Engineer: The surface in question belongs to a DUF1488 family protein from Vibrio, where a 94-residue minibinder covers an aromatic patch and the charged side chains around it.

The target is: MEVDAWDFSESEFWYKQNLDALMFDAEYDGDRYTFAIPVGVINDHFGTDDSKEDAFDNYQENIGDFQDMAARFASDVESDDETPHYFIGSDDFSDYF

The starting binder is: ESRRKRITRLTEEILDHLDRAHFKLEGEGASDAIKAIQSAALNIVFEGPIDPDALRVAAAQAETVKQRVTSPTIKEHAQAAIDLIRELIAVLEQ

Structure prediction before any mutation:
Amino acid sequence: MEVDAWDFSESEFWYKQNLDALMFDAEYDGDRYTFAIPVGVINDHFGTDDSKEDAFDNYQENIGDFQDMAARFASDVESDDETPHYFIGSDDFSDYF
Amino acid sequence: ESRRKRITRLTEEILDHLDRAHFKLEGEGASDAIKAIQSAALNIVFEGPIDPDALRVAAAQAETVKQRVTSPTIKEHAQAAIDLIRELIAVLEQ
């Protein structure tokens, strides 16, 4: 996948309780893809308390960096066939953020 | 795509749209609509074989969400869930 071809202009974000993760989506080549990042991974990076609210604040305040990470990660990693198509764990977050 | 993989993919996409609608509704404080979404999600997350009649109930509950909310984005997620539920029923009943 080409990093510059990702379109985040209609991206939404939401919470997925069974993964304890922040979800967001983007379009590539006419298809929509979902990304999951555990809230604890986000909070550990930013040094904030381990809360859902803090993770979502960190995401919203840094949304461009999250979108850049997602596009670069998706260029190196094959998507799953089911949502979440991309799962960005602690090591991946450290490598790409 | 195998039939099993298609069923899994459709199920997960339905749940995502319902989760997105639910997340937006929590921001708007609509308690009755939240209960309808939760009921729809429970009907889909049934253990064992997925029952097409349970999916019809879930679609009716998502339709209730669509009728009760004013947000176009929430209506779109509810409608997308309904469309995917109908597709899944078709796969299950062939």

Analyst: The binder's first helix makes most of the contacts, with its F23 against target F13, W14, Y15 and F56. All structures and binding effects here come from computation rather than measurement.

Engineer: Each step changes binder residues in the template, the best design so far. T8 rests against target E82, while G27 has no steady contact. Does T8R/G27Q reduce binding?

Analyst: No, predicted binding holds, and the template stays. R8 adds a salt bridge to target E82 and Q27 grazes target F13, with no evident net benefit.

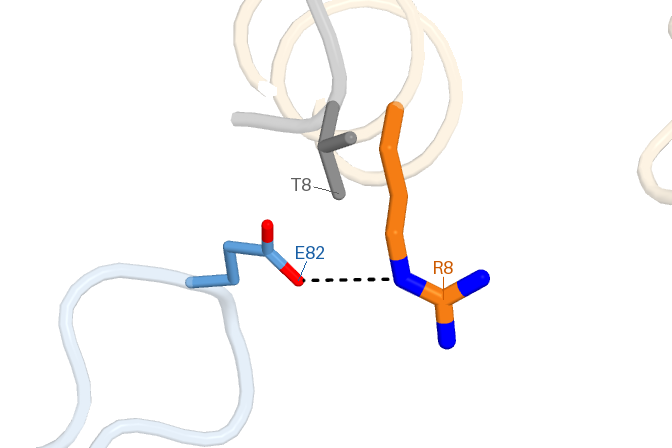
T8R beside target E82, with the old side chain gray, the new one orange and the target blue. Here and below, any dashes link polar atoms that lie close in one sampled model; the text counts only contacts that most of the models share.

Engineer: F23 sits on the aromatic patch, and H77, in the binder's fourth helix, hydrogen-bonds to target E12. Classify F23N/H77M as affinity-enhancing, affinity-reducing or neutral.

Analyst: Strongly affinity-reducing, as predicted. No reliable pose emerges. A small polar asparagine probably covers the aromatic patch poorly, though methionine also gives up the histidine's hydrogen bonding.

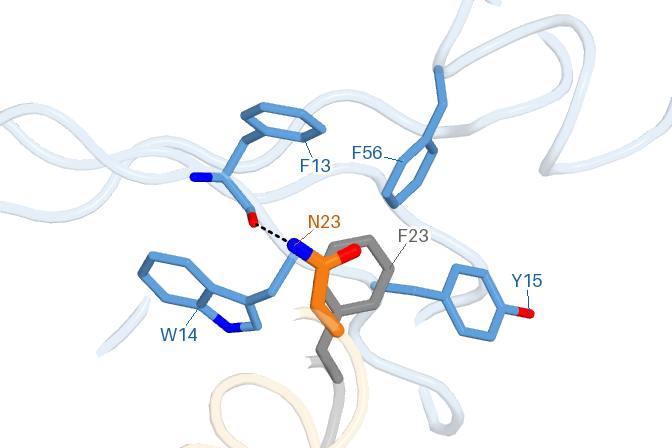
F23N with target F13, W14, Y15 and F56.

Engineer: K5 forms a salt bridge with target D81. R20 lies against target W14 and pairs with target E12 and D25. Would K5R/R20W hurt how this binder sticks?

Analyst: Yes, it's predicted to hurt badly, leaving the binder's placement uncertain. K5R keeps its charge, so I suspect the bulky, neutral W20, but the changes aren't separated.

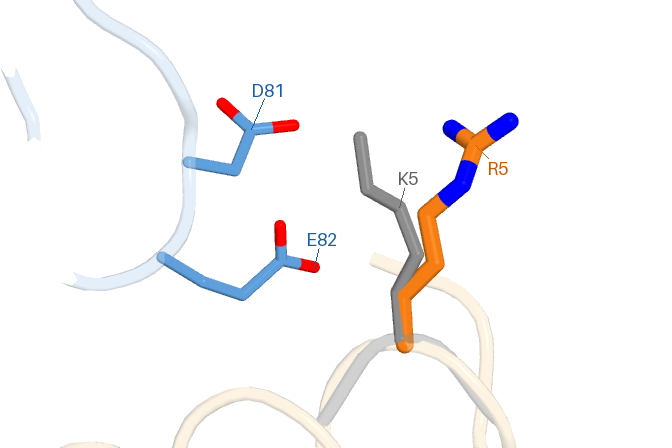
K5R, overlaid on the template's pose, with target D81 and E82.

Engineer: D19 pairs with target K16, and F23 covers the aromatics. Help me understand the effect of D19K/F23L on recognition.

Analyst: Predicted recognition suffers greatly, with no dependable pose. K19 may repel target K16, and leucine offers the patch less surface than a ring does.

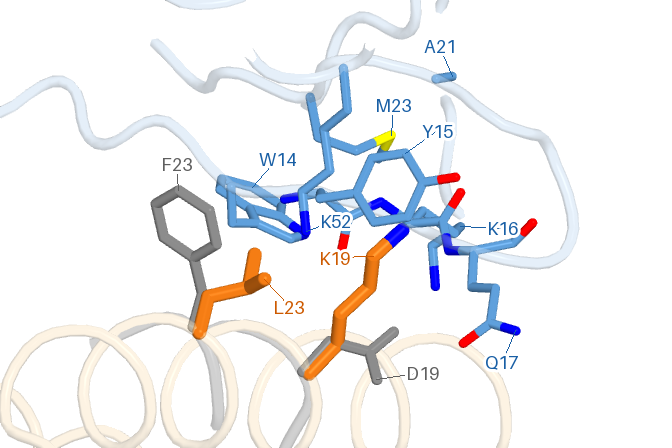
D19K/F23L, overlaid on the template's pose, with target residues including W14, Y15, K16 and Q17.

Engineer: K5N/R20I replaces the partners of target D81 and of target E12, W14 and D25. Is it deleterious to binding?

Analyst: Yes, severely so in the prediction. The binder can't be placed with confidence, plausibly because two positive charges facing target acids are gone.

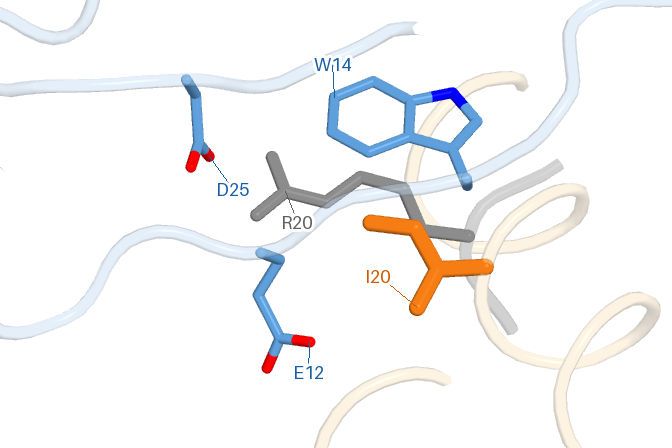
R20I with target E12, W14 and D25.

Engineer: R20 bridges target E12 and D25, while E26 only brushes target K52. Does R20K/E26D reduce binding?

Analyst: Yes, it reduces predicted binding. K20 keeps target W14 and D25 but loses target E12, D26 has no steady partner, and binder K5 no longer nestles against target D81. Both new side chains retain their charge, so shorter reach may be the cost in this setting.

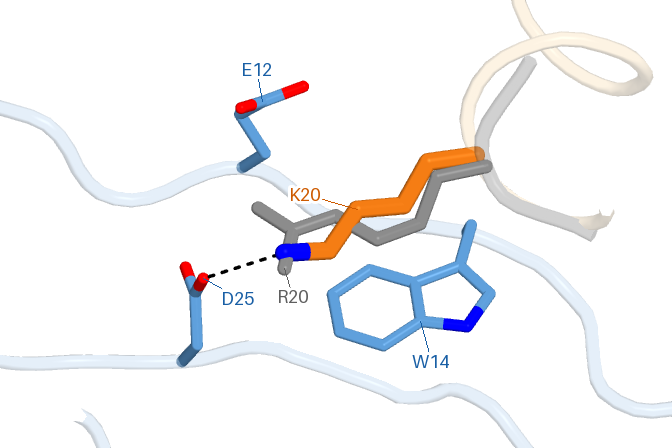
R20K with target E12, W14 and D25.

Engineer: The binder's own E12 skims target E82 and T83, and its D19 pairs with target K16. How would you classify E12Q/D19W?

Analyst: As sharply reducing the computed affinity. There's no trustworthy pose to inspect, but removing two acids near target K16 could be costly, as could tryptophan's bulk.

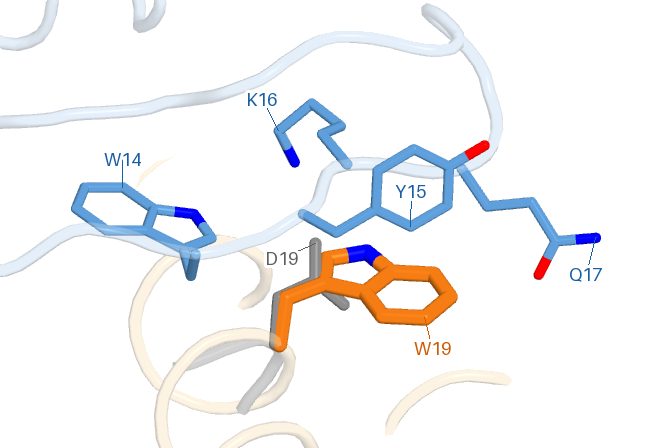
D19W, overlaid on the template's pose, with target W14, Y15, K16 and Q17.

Engineer: D16 pairs with target K16 and hydrogen-bonds to target T83, while R20 holds its two target acids. Would D16K/R20Y hurt?

Analyst: Yes, it's expected to hurt a great deal, and no clear binding arrangement results. Charge is a likely cause, since one change puts lysine near lysine and the other removes the acids' positive partner.

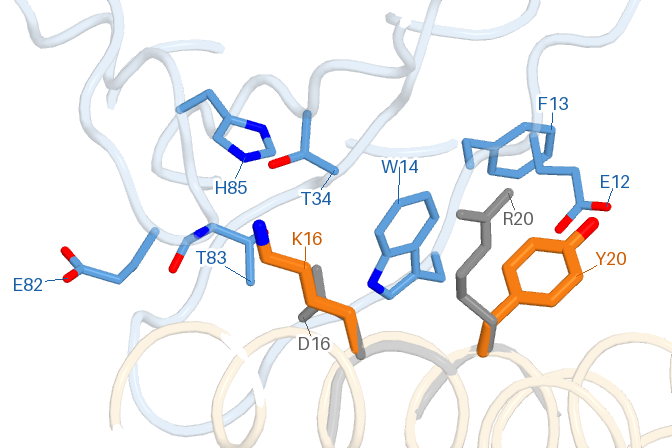
D16K/R20Y, overlaid on the template's pose, with target residues including E12, W14, E82 and T83.

Engineer: I wonder how D16S/F23W affects recognition, given D16's links to target K16 and T83, and F23's to the four aromatics.

Analyst: Modelled recognition suffers heavily. S16 loses both links and only grazes target W14, while W23 meets target W14, Y15 and F56 but misses F13. Binder R20 and H77 stop packing against target E12, and binder E12 comes near the like-charged target E82. Lost polar contacts and an oversized ring could both contribute.

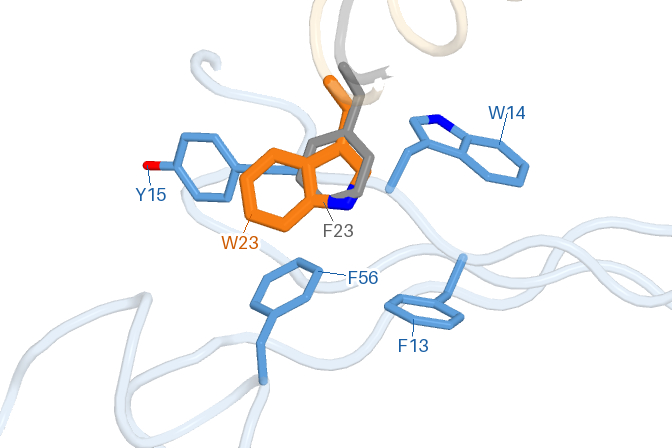
F23W with target F13, W14, Y15 and F56.

Engineer: R9 leans on target E82, and R20 on target E12, W14 and D25. Is R9I/R20A deleterious?

Analyst: Yes, it's predicted to be highly deleterious, with no convincing pose. Two positive charges leave an acidic surface, and alanine is probably too short to cover target W14.

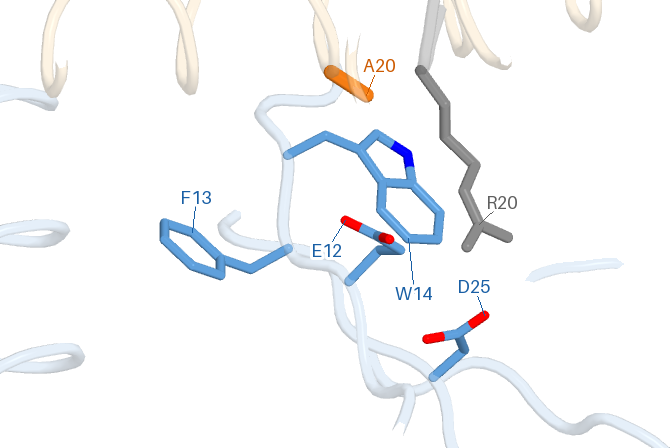
R20A with target E12, F13, W14 and D25.

Engineer: Neither I44, in the binder's second helix, nor E47, in a loop, has a lasting target contact. Does I44V/E47G reduce binding?

Analyst: No, computed binding holds. The replacements don't engage the target either, which probably explains it. The starting design remains the template.

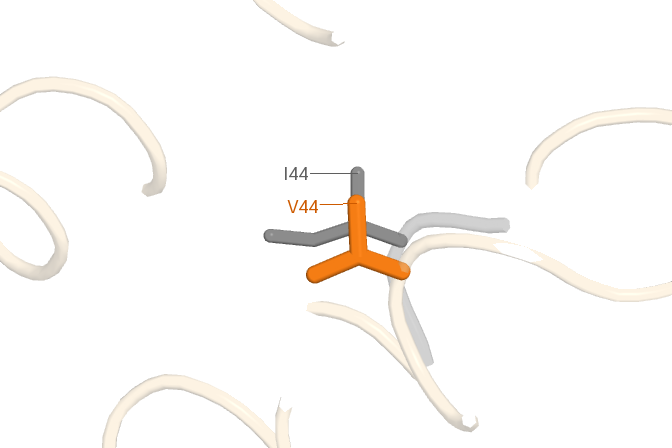
I44V, with no target residue close enough to draw.

Engineer: T8 rests on target E82, and A30 sits in a binder loop without a steady partner. Classify T8S/A30D.

Analyst: Affinity-enhancing, by prediction, and both changes enter the template. S8 hydrogen-bonds to target E82, while D30 makes no stable contact. The smaller serine may orient its hydroxyl more easily, though this step can't assign the credit.

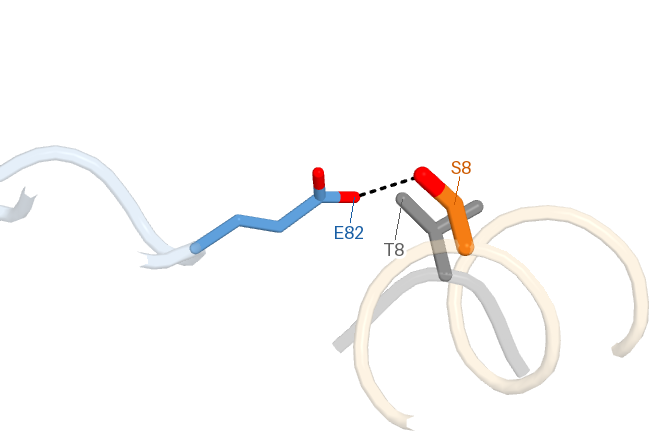
T8S with target E82.

Engineer: With S8 now bonded to target E82 and F23 on the aromatic patch, would S8N/F23L hurt?

Analyst: Yes, predicted binding falls steeply. N8 only brushes target E82, and L23 keeps target F13, W14 and F56 but loses Y15. Binder E12 gains a salt bridge to target K16 and binder D16 meets target W14, but these apparently can't offset the lost hydrogen bond and thinner packing.

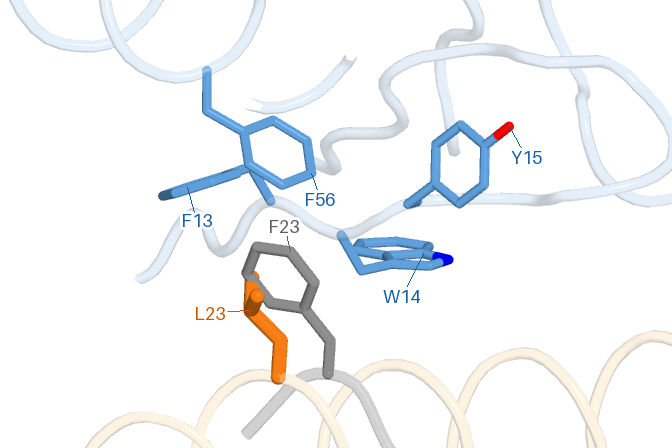
F23L with target F13, W14, Y15 and F56.

Engineer: Binder E12 lightly touches target E82 and T83, and L15 just reaches target K16. What does E12D/L15R do to recognition?

Analyst: Recognition is predicted to suffer greatly. D12 presses against target E82, acid against acid, and R15 finds no steady partner. Binder D16 also loses its hold on target K16 and T83. Repulsion from either new residue may unsettle this stretch of helix.

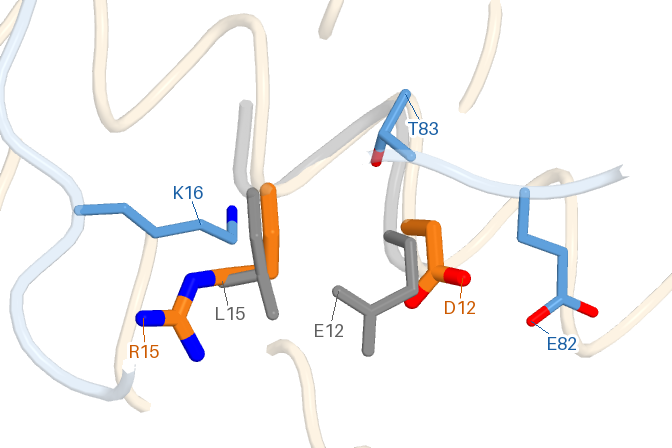
E12D/L15R with target K16, E82 and T83.

Engineer: Loop residue D30 and second-helix A33 both lack steady target contacts. Is D30A/A33E deleterious?

Analyst: No, it's predicted to be neutral, and the template keeps D30 and A33. Neither replacement engages the target. That hints that S8 supplies the earlier gain, although A33E clouds the comparison.

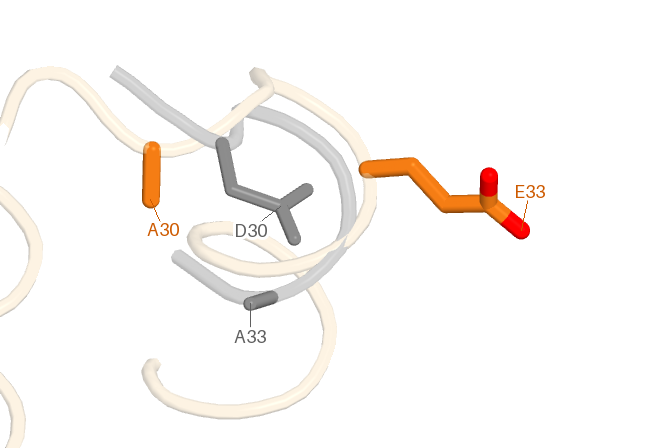
D30A/A33E, with no target residue near enough to draw.

Engineer: Binder E12 skims target E82 and T83, and R20 still bridges target E12 and D25 beside W14. Does E12S/R20F reduce binding?

Analyst: Yes, it greatly reduces modelled binding. S12 keeps the same faint contacts, and F20 lies against target E12 and W14 but can't form salt bridges. Binder E26 gains one with target K52, while binder K24 loses contact with target E12. Packing without charge seems insufficient at position 20, though E12S may contribute.

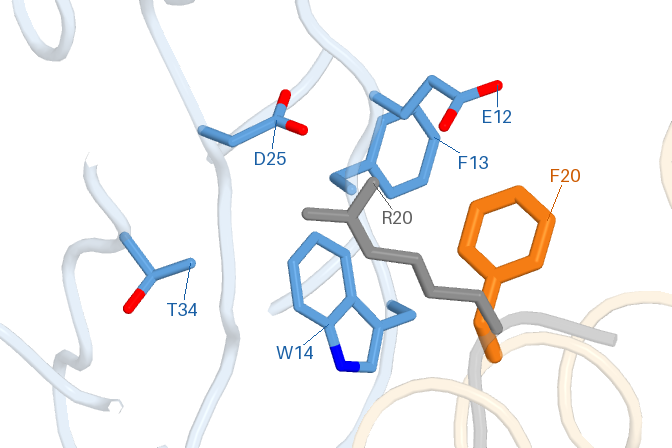
R20F with target E12, F13, W14, D25 and T34.

Engineer: R9 rests against target E82, which binder E12 only grazes. How does R9L/E12D classify?

Analyst: Affinity-reducing, in the prediction. L9 touches target D81 and E82, and D12 again crowds target E82. That repulsion is a plausible cause, perhaps compounded by losing arginine's charge nearby.

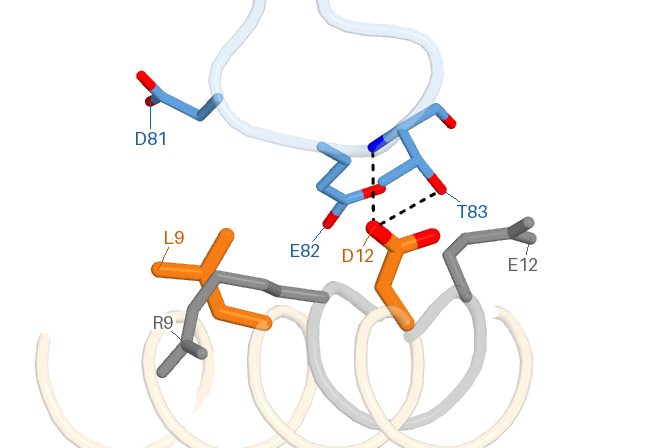
R9L/E12D with target D81, E82 and T83.

Engineer: R20 contacts target E12, W14 and D25, while A41, in the binder's second helix, has no steady contact. Would R20K/A41Y hurt?

Analyst: No, it's predicted to help a lot, actually, and this becomes the template. K20 keeps target E12 and W14 but gives up D25. Y41 lies against target Q17 and hydrogen-bonds to target N18. Binder D19 leaves target K16 to hydrogen-bond with the side chain and backbone of target Q17, binder E12 pairs with K16 instead, and binder K24 loses target E12. Since R20K fares worse alongside E26D, the tyrosine's extension of the interface is the likelier source of the gain, but neither change appears alone.

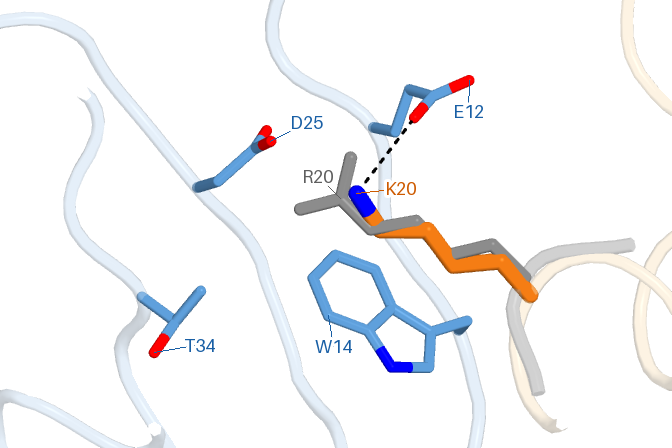
R20K with target E12, W14, D25 and T34.

Engineer: Which design comes out best overall?

Analyst: The one carrying T8S/R20K/A30D/A41Y, which has a confidently modelled interface and is predicted to bind far better than the start: ESRRKRISRLTEEILDHLDKAHFKLEGEGDSDAIKAIQSAYLNIVFEGPIDPDALRVAAAQAETVKQRVTSPTIKEHAQAAIDLIRELIAVLEQ

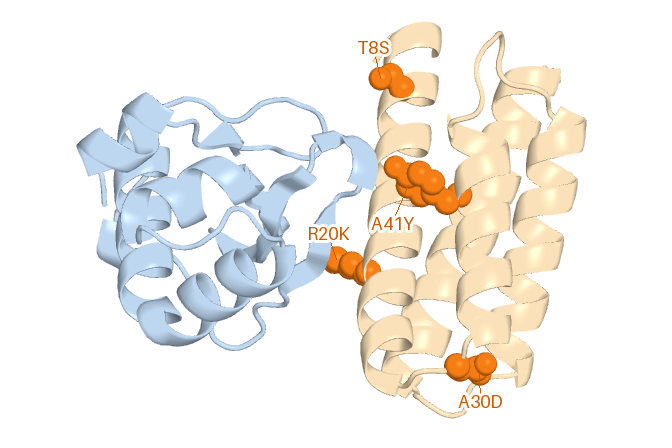
The whole final complex, with the target pale blue, the binder pale orange and side chains that differ from the start as orange spheres.

Engineer: So what does this target want from a binder?

Analyst: The predictions favor phenylalanine at binder position 23, covering target F13, W14, Y15 and F56, and a long, positive side chain at 20 that lies on target W14 and reaches target E12. Along the same helix, they favor K5 for target D81, a small hydrogen-bonding S8 for target E82, and acids at 12 and 16 for target K16, with D16 also bonding to target T83. Binder D19 bonds to target Q17, and binder E26 pairs with target K52. From the second helix, Q38 hydrogen-bonds to target Q17, and Y41 offers a large ring with a polar tip to target Q17 and N18.

They disfavor uncharged residues at binder position 20, asparagine, leucine or tryptophan at 23, aspartate at 12, and removing the acids at 16 or 19. Each of those warnings rests on paired changes, so the patterns that recur, especially at 20 and 23, deserve the most weight.